Binder variants against a phage gp6-like head-tail connector protein

The target is a phage gp6-like head-tail connector protein: MALPALATTDQLAAWMQRERDELPEGAALVLDVASRIVRTEARQNFTRGTSSATLYPREGWAALPQRPVISVQEVRRGGQLVPPDRWQLVRDRVRVLGGDQAVTVTYTHGYASVPADVLAVVLTLASRVLTNPSDLRQESVGSVSVTYSAETIGASLAPADRDLLARYRRRVAVVGLL

The starting minibinder is: SFYSRYKVYVALIDVGDDMYLTFFFFPAGTSEREALRRVRRTIREEFGEEALKNFRLSNHRRRRQ

The two are predicted to dock like this:
Amino acid sequence: MALPALATTDQLAAWMQRERDELPEGAALVLDVASRIVRTEARQNFTRGTSSATLYPREGWAALPQRPVISVQEVRRGGQLVPPDRWQLVRDRVRVLGGDQAVTVTYTHGYASVPADVLAVVLTLASRVLTNPSDLRQESVGSVSVTYSAETIGASLAPADRDLLARYRRRVAVVGLL
Amino acid sequence: SFYSRYKVYVALIDVGDDMYLTFFFFPAGTSEREALRRVRRTIREEFGEEALKNFRLSNHRRRRQ
């Protein structure tokens, strides 16, 4: 189902040094958009969950796209369960014996609570949108409304925040260890 | 501050590949019924009939008590 926002309206209110009832009614929707932008940029859900991914091993190895990996529940190949002694989880990768045909891995991943640095990016982005919608400009629609695409909002990320999210995006695993 | 001068609605329009956030600003005395009518009209005109099925509106939901 849809992922929850990475931040709450209470957290946003505290971030903006406001009382909760001083936030605009749309603050929750802005947090949903900010959360999706951050997830897209980082290519990470962050939120703890279980999902399945179809992967194509290379030399038996397949990188799991959502991190951190907590546990692997099962591996299937062609709809058949791969016995546990025929695969191994190593950090954020799975080694699967028996060739490089596609596998479907069901695994638990993400953080129990949103990392503080990610949370700060979400709150910064959301607060910017709420403070002055016209600052994000360019996609105005009609005389009584202003429209922004998620792409336009995401383009306003500060370079430092974009770099932070890029570090989550990149795999830091050292395959074969030095 | 800025939002105290207007009745503000925020719509989230999710069309699969794209996602839009639209702020609507109405005079403070605008009724909720009239505001919703204008919101739906604007969404239809800018995003099409299908978007009317899938948008989320801030004041369409109950406020936290």

All structures and changes in binding described here are computed predictions, not laboratory measurements.

The first variant carries L12->E in the binder's first strand, where the leucine rests against the target's helical residues L29 and V33. Predicted affinity is far lower, and the starting design stays. The variant cannot be placed on the target with confidence, probably because a charged carboxylate is costly to bury against nonpolar side chains.

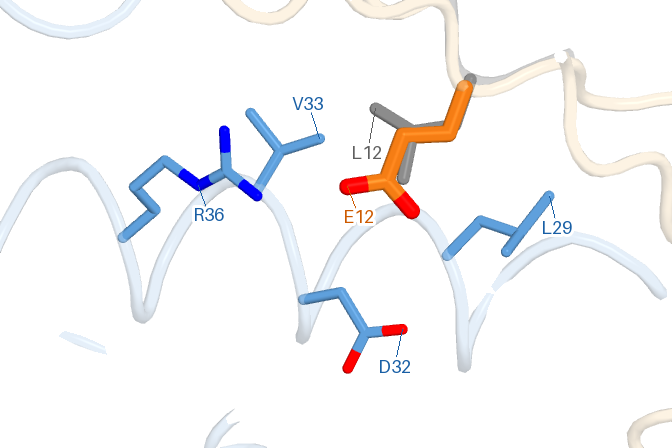
Binder edit L12->E is laid onto the earlier design's pose, with the old side chain gray, the new one orange and target L29, D32, V33 and R36 blue. The close-ups each come from a single predicted structure, whose polar contacts are dashed; only those that persist from model to model count as bonds in the text.

In the binder's second strand, M19->V replaces a methionine that touches target V33 and R36 and forms a backbone hydrogen bond with target A150. The modelled interface improves, and the edit is carried forward. Valine keeps the backbone bond but gives up the side-chain packing. Beta-branched residues favor strands, so it may steady the pairing with the target.

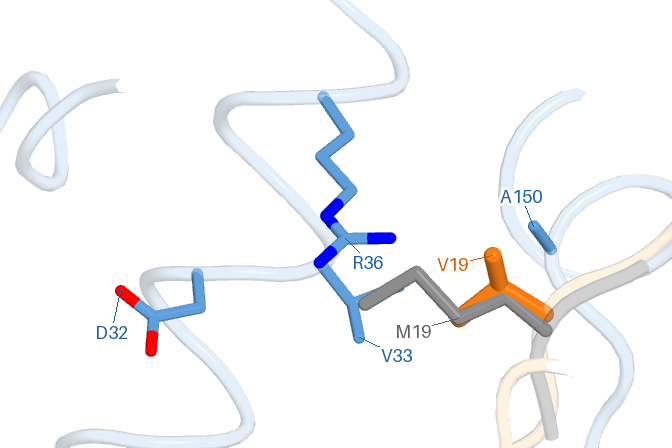
Binder edit M19->V is shown with target D32, V33, R36 and A150.

D14->E lengthens an acidic side chain in the binder's first strand that forms a salt bridge with target R36. Predicted affinity is higher, making this the best design so far. Glutamate keeps the bridge, and elsewhere binder Y3 gains packing against target L130. The extra methylene may let the carboxylate meet the arginine with less strain.

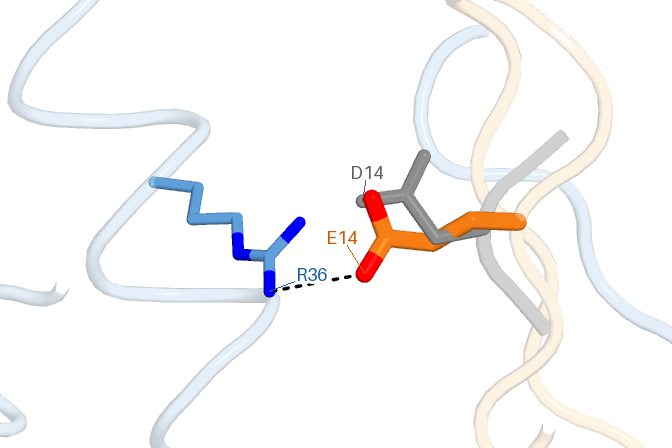
Binder edit D14->E is shown with target R36.

S58->I changes a binder loop serine that lies against target E25. The modelled interface deteriorates sharply, so serine stays. Isoleucine touches target E25, G26 and L29, while binder P27 loses contact with target G142. The larger side chain may shift the binder, gaining local contact at the expense of the overall fit.

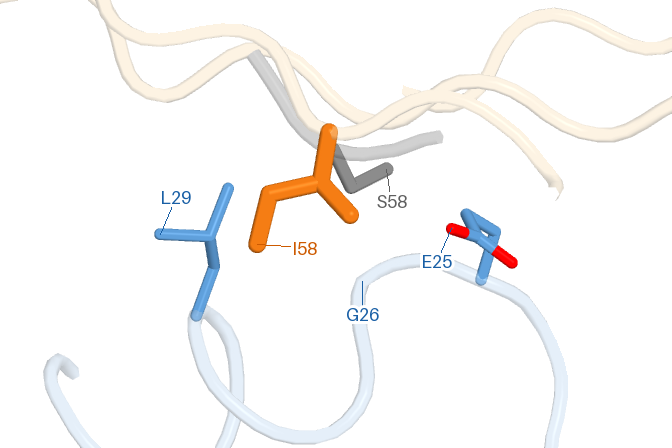
Binder edit S58->I is shown with target E25, G26 and L29.

F23->V alters a second-strand binder residue whose ring sits against target V129, L130 and Y148 and whose backbone pairs with target V146. This variant has much lower predicted affinity and is set aside. Valine retains the backbone bond and the Y148 contact but no longer reaches V129 or L130. Binder L21 also loses target L29, while binder V8 gains target P24. The large ring probably ties the paired strands to the target's helix across a gap that valine cannot span.

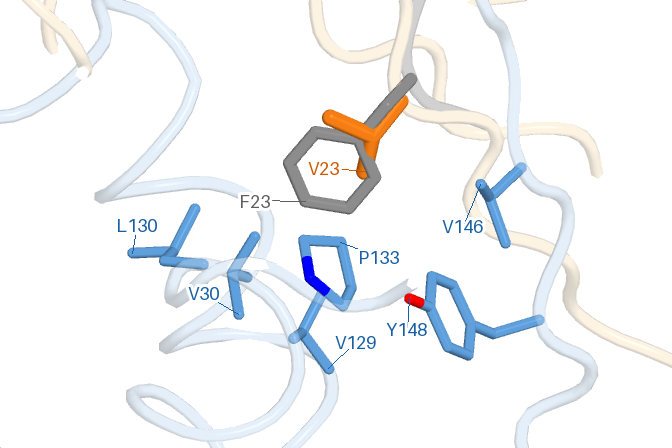
Binder edit F23->V is shown with target V30, V129, L130, P133, V146 and Y148.

Further along that strand, F25->K replaces a ring that contacts target L136 and V144, at a position whose backbone bonds to V144. Predicted affinity is about the same, and phenylalanine is retained. Lysine preserves those contacts and adds hydrogen bonds to target S140 and the backbone of target L136 and Q138. Binder R5 and Y6 engage target E139, and binder F23 reaches L136, but binder F2 and Y3 let go of target P133 and L130, respectively. The gains and losses may simply cancel.

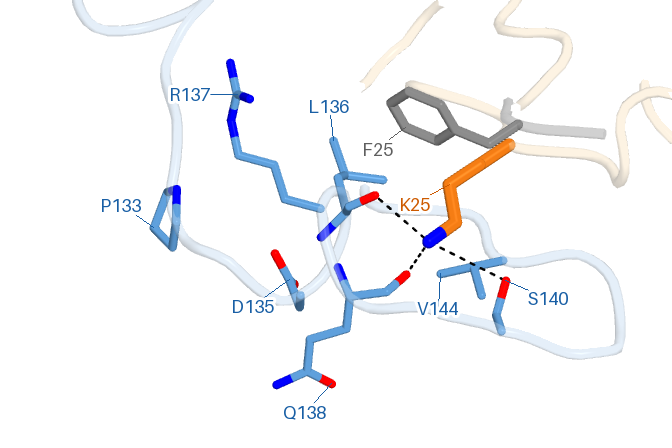
Binder edit F25->K is shown with target residues including L136, Q138, S140 and V144.

L12->F puts an aromatic ring in place of the binder leucine that meets target L29 and V33. The result is a much poorer modelled interface, and the edit is dropped. Phenylalanine touches both residues as well as target D32, and binder V19 gains packing with target R36 and A150. However, binder F2 and Y3 lose their packing with target P133 and L130. Nonpolar character alone seems insufficient here, as the extra bulk may disturb how the binder sits.

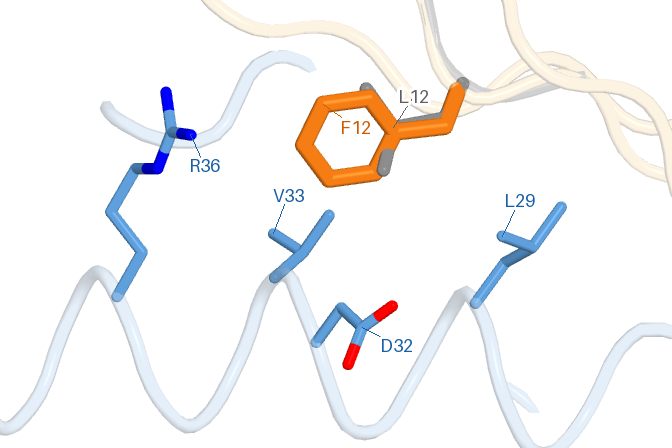
Binder edit L12->F is shown with target L29, D32, V33 and R36.

R56->H changes a binder loop arginine that leans on target L29, forms a salt bridge with target D32 and lies near the positively charged target R36. The modelled interface holds roughly level, and arginine stays. Histidine only grazes L29. Relief from charge repulsion may offset the lost bridge, or this position may contribute little.

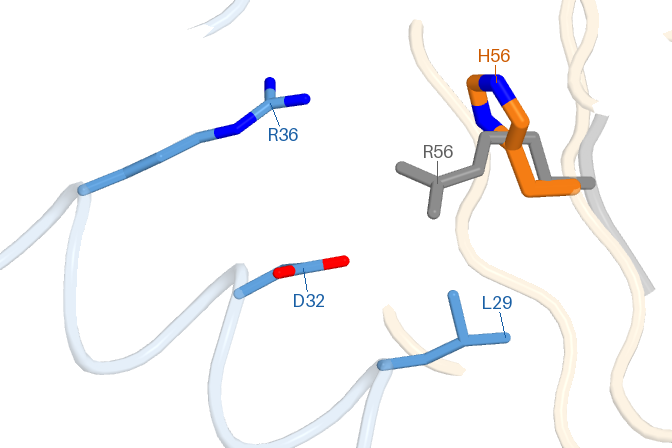
Binder edit R56->H is shown with target L29, D32 and R36.

In the binder's second strand, Y20->V replaces a tyrosine lying across target T147 and S149. Predicted affinity falls far below that of the best design so far. Valine touches the same residues, so the contacts alone do not explain the drop. The broad ring may cover the target strand more fully.

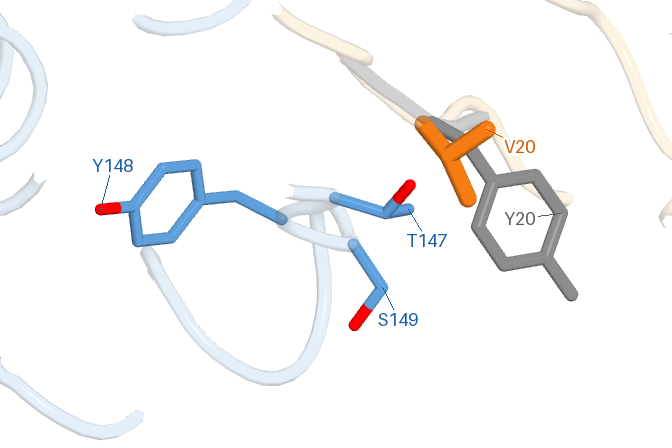
Binder edit Y20->V is shown with target T147, Y148 and S149.

L21->F edits the neighboring binder leucine, which nestles among target L29, V30 and V33 and pairs through its backbone with target Y148. The modelled interface deteriorates greatly, and leucine is kept. No reliable bound arrangement emerges. The space against the target helix is probably too tight for a rigid ring.

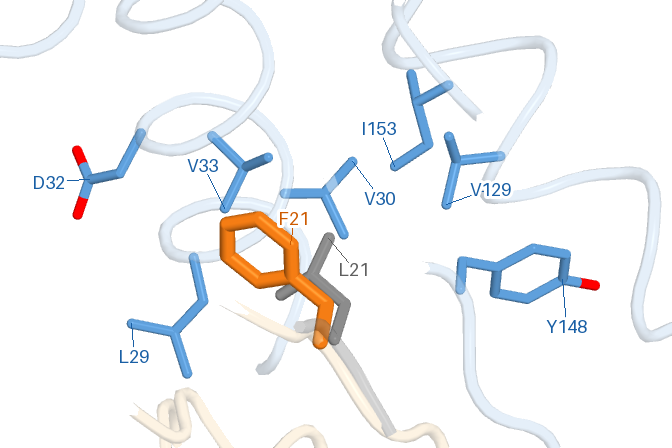
Binder edit L21->F is overlaid on the earlier design's pose, with target residues including L29, V30, V33 and Y148.

L12->D places a short acidic side chain where the binder leucine contacts target L29 and V33. Predicted affinity is much lower, so the edit is not kept. The binder's placement becomes uncertain. As with glutamate, the likely cause is a charge facing a nonpolar patch, and aspartate is also a poor strand former.

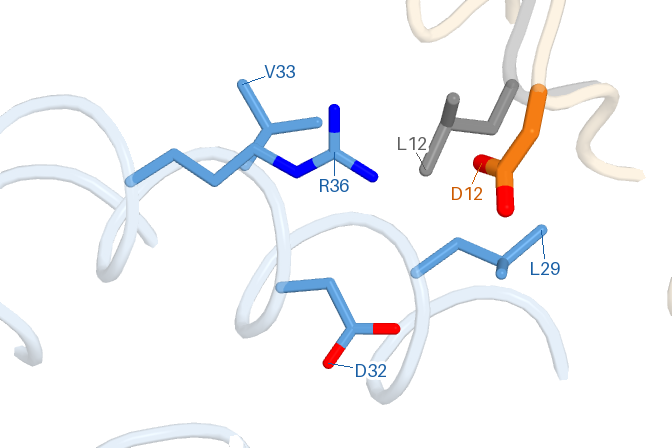
Binder edit L12->D is overlaid on the earlier design's pose, with target L29, D32, V33 and R36.

T22->Y replaces a threonine in the binder's second strand that hydrogen bonds to target T147. A large deterioration of the modelled interface follows, and threonine remains. The prediction gives no dependable complex from which to read contacts. Tyrosine may be too long to reproduce a short hydrogen bond between adjacent strands.

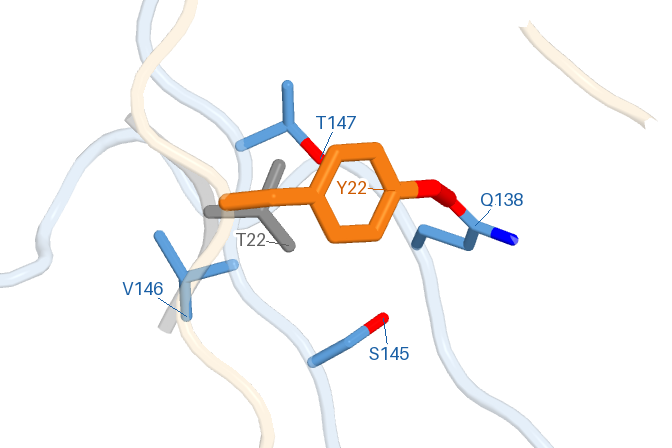
Binder edit T22->Y is shown with target Q138, S145, V146 and T147.

N59->I changes a binder loop residue whose backbone hydrogen bonds to target E25. Predicted affinity drops steeply, leaving asparagine in place. The isoleucine backbone bonds to that of target G26 instead. Binder V19 and S58 gain contact with target R36 and L29, respectively, but binder F2 loses target P133, and binder Y3 and F23 lose packing with target L130. A rearranged loop may draw the binder away from that nonpolar patch.

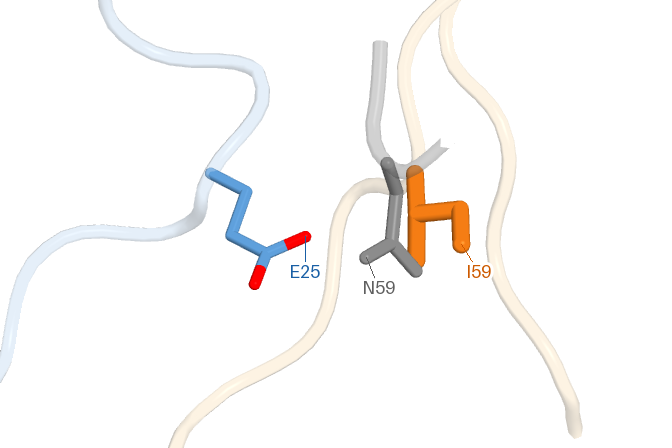
Binder edit N59->I is shown with target E25.

L21->R brings a long, positive side chain to the binder position that meets target L29, V30 and V33. The modelled interface is far worse, and the variant is discarded. Its position on the target cannot be assigned confidently. Together with the phenylalanine result, this suggests that the site needs a side chain both nonpolar and modest in size.

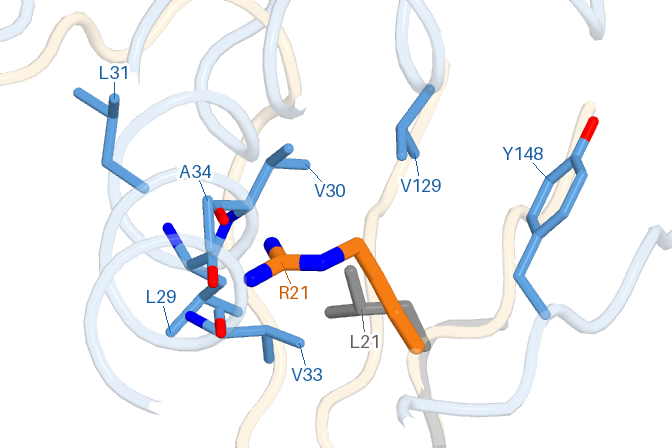
Binder edit L21->R is overlaid on the earlier design's pose, with target residues including L29, V30, V33 and Y148.

L12->E is now made in the binder carrying V19 and E14, again replacing the leucine against target L29 and V33. Predicted affinity is once more far lower, and leucine stays. No trustworthy placement results, so the retained edits do not appear to compensate for a charge here.

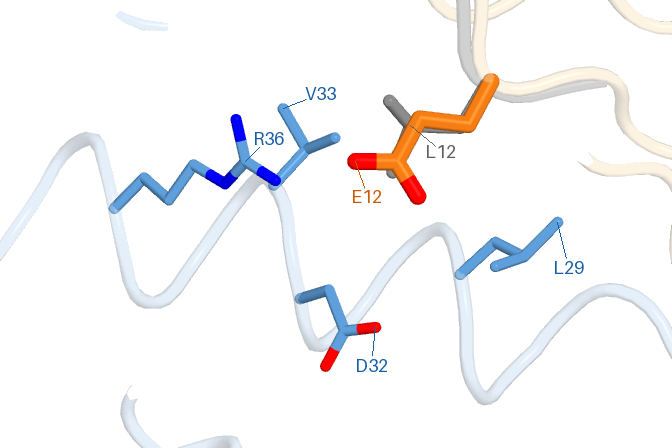
Binder edit L12->E is overlaid on the earlier design's pose, with target L29, D32, V33 and R36.

A28->L enlarges a residue in the loop after the binder's second strand, where alanine makes no consistent contact with the target. The modelled interface improves, and the edit is kept. Leucine has no lasting target partner either, so contacts do not explain the gain. An effect on the binder's own loop conformation is possible.

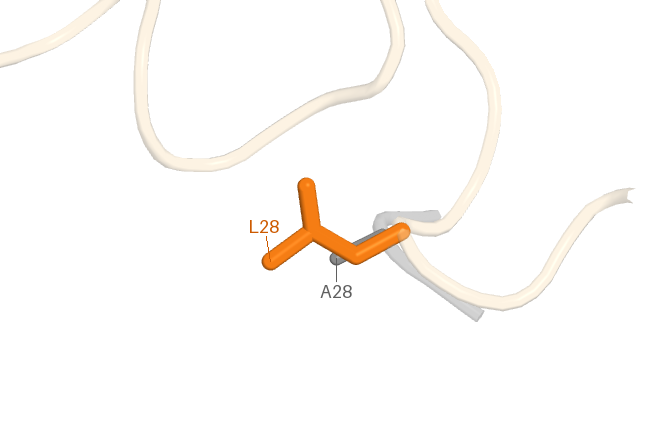
Binder edit A28->L is shown, with no target residue near enough to be drawn.

The best design overall combines M19->V, D14->E and A28->L. Its interface is modelled with confidence, and its predicted affinity is far higher than that of the start. Its sequence is: SFYSRYKVYVALIEVGDDVYLTFFFFPLGTSEREALRRVRRTIREEFGEEALKNFRLSNHRRRRQ

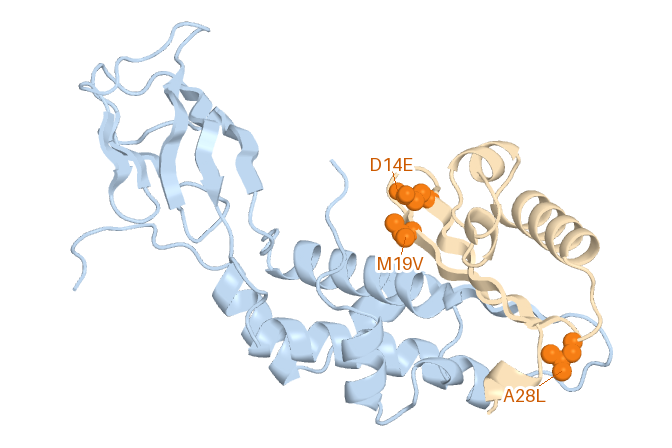
The whole final complex is shown with the target pale blue, the binder pale orange and the side chains that differ from the start as orange spheres.

For this target, the predictions favor a binder strand that pairs with the target's own, with backbone hydrogen bonds from binder V19, L21, F23 and F25 to target A150, Y148, V146 and V144, respectively. Along that binder strand, they prefer valine over methionine at 19, tyrosine at 20, a small hydrogen-bonding threonine at 22, and a large ring at 23 that reaches target V129 and L130.

Against the target helix bearing L29, V30 and V33, the predictions favor leucines at binder positions 12 and 21, flanked by a glutamate at 14 that pairs with target R36. Binder positions 25 and 56 tolerate lysine and histidine, respectively, and leucine is preferred over alanine at 28 without steady target contact. The predictions argue against charge or aromatic bulk at binder 12 and 21, shrinking the rings at 20 and 23 to valine, tyrosine at 22, and isoleucine at 58 or 59.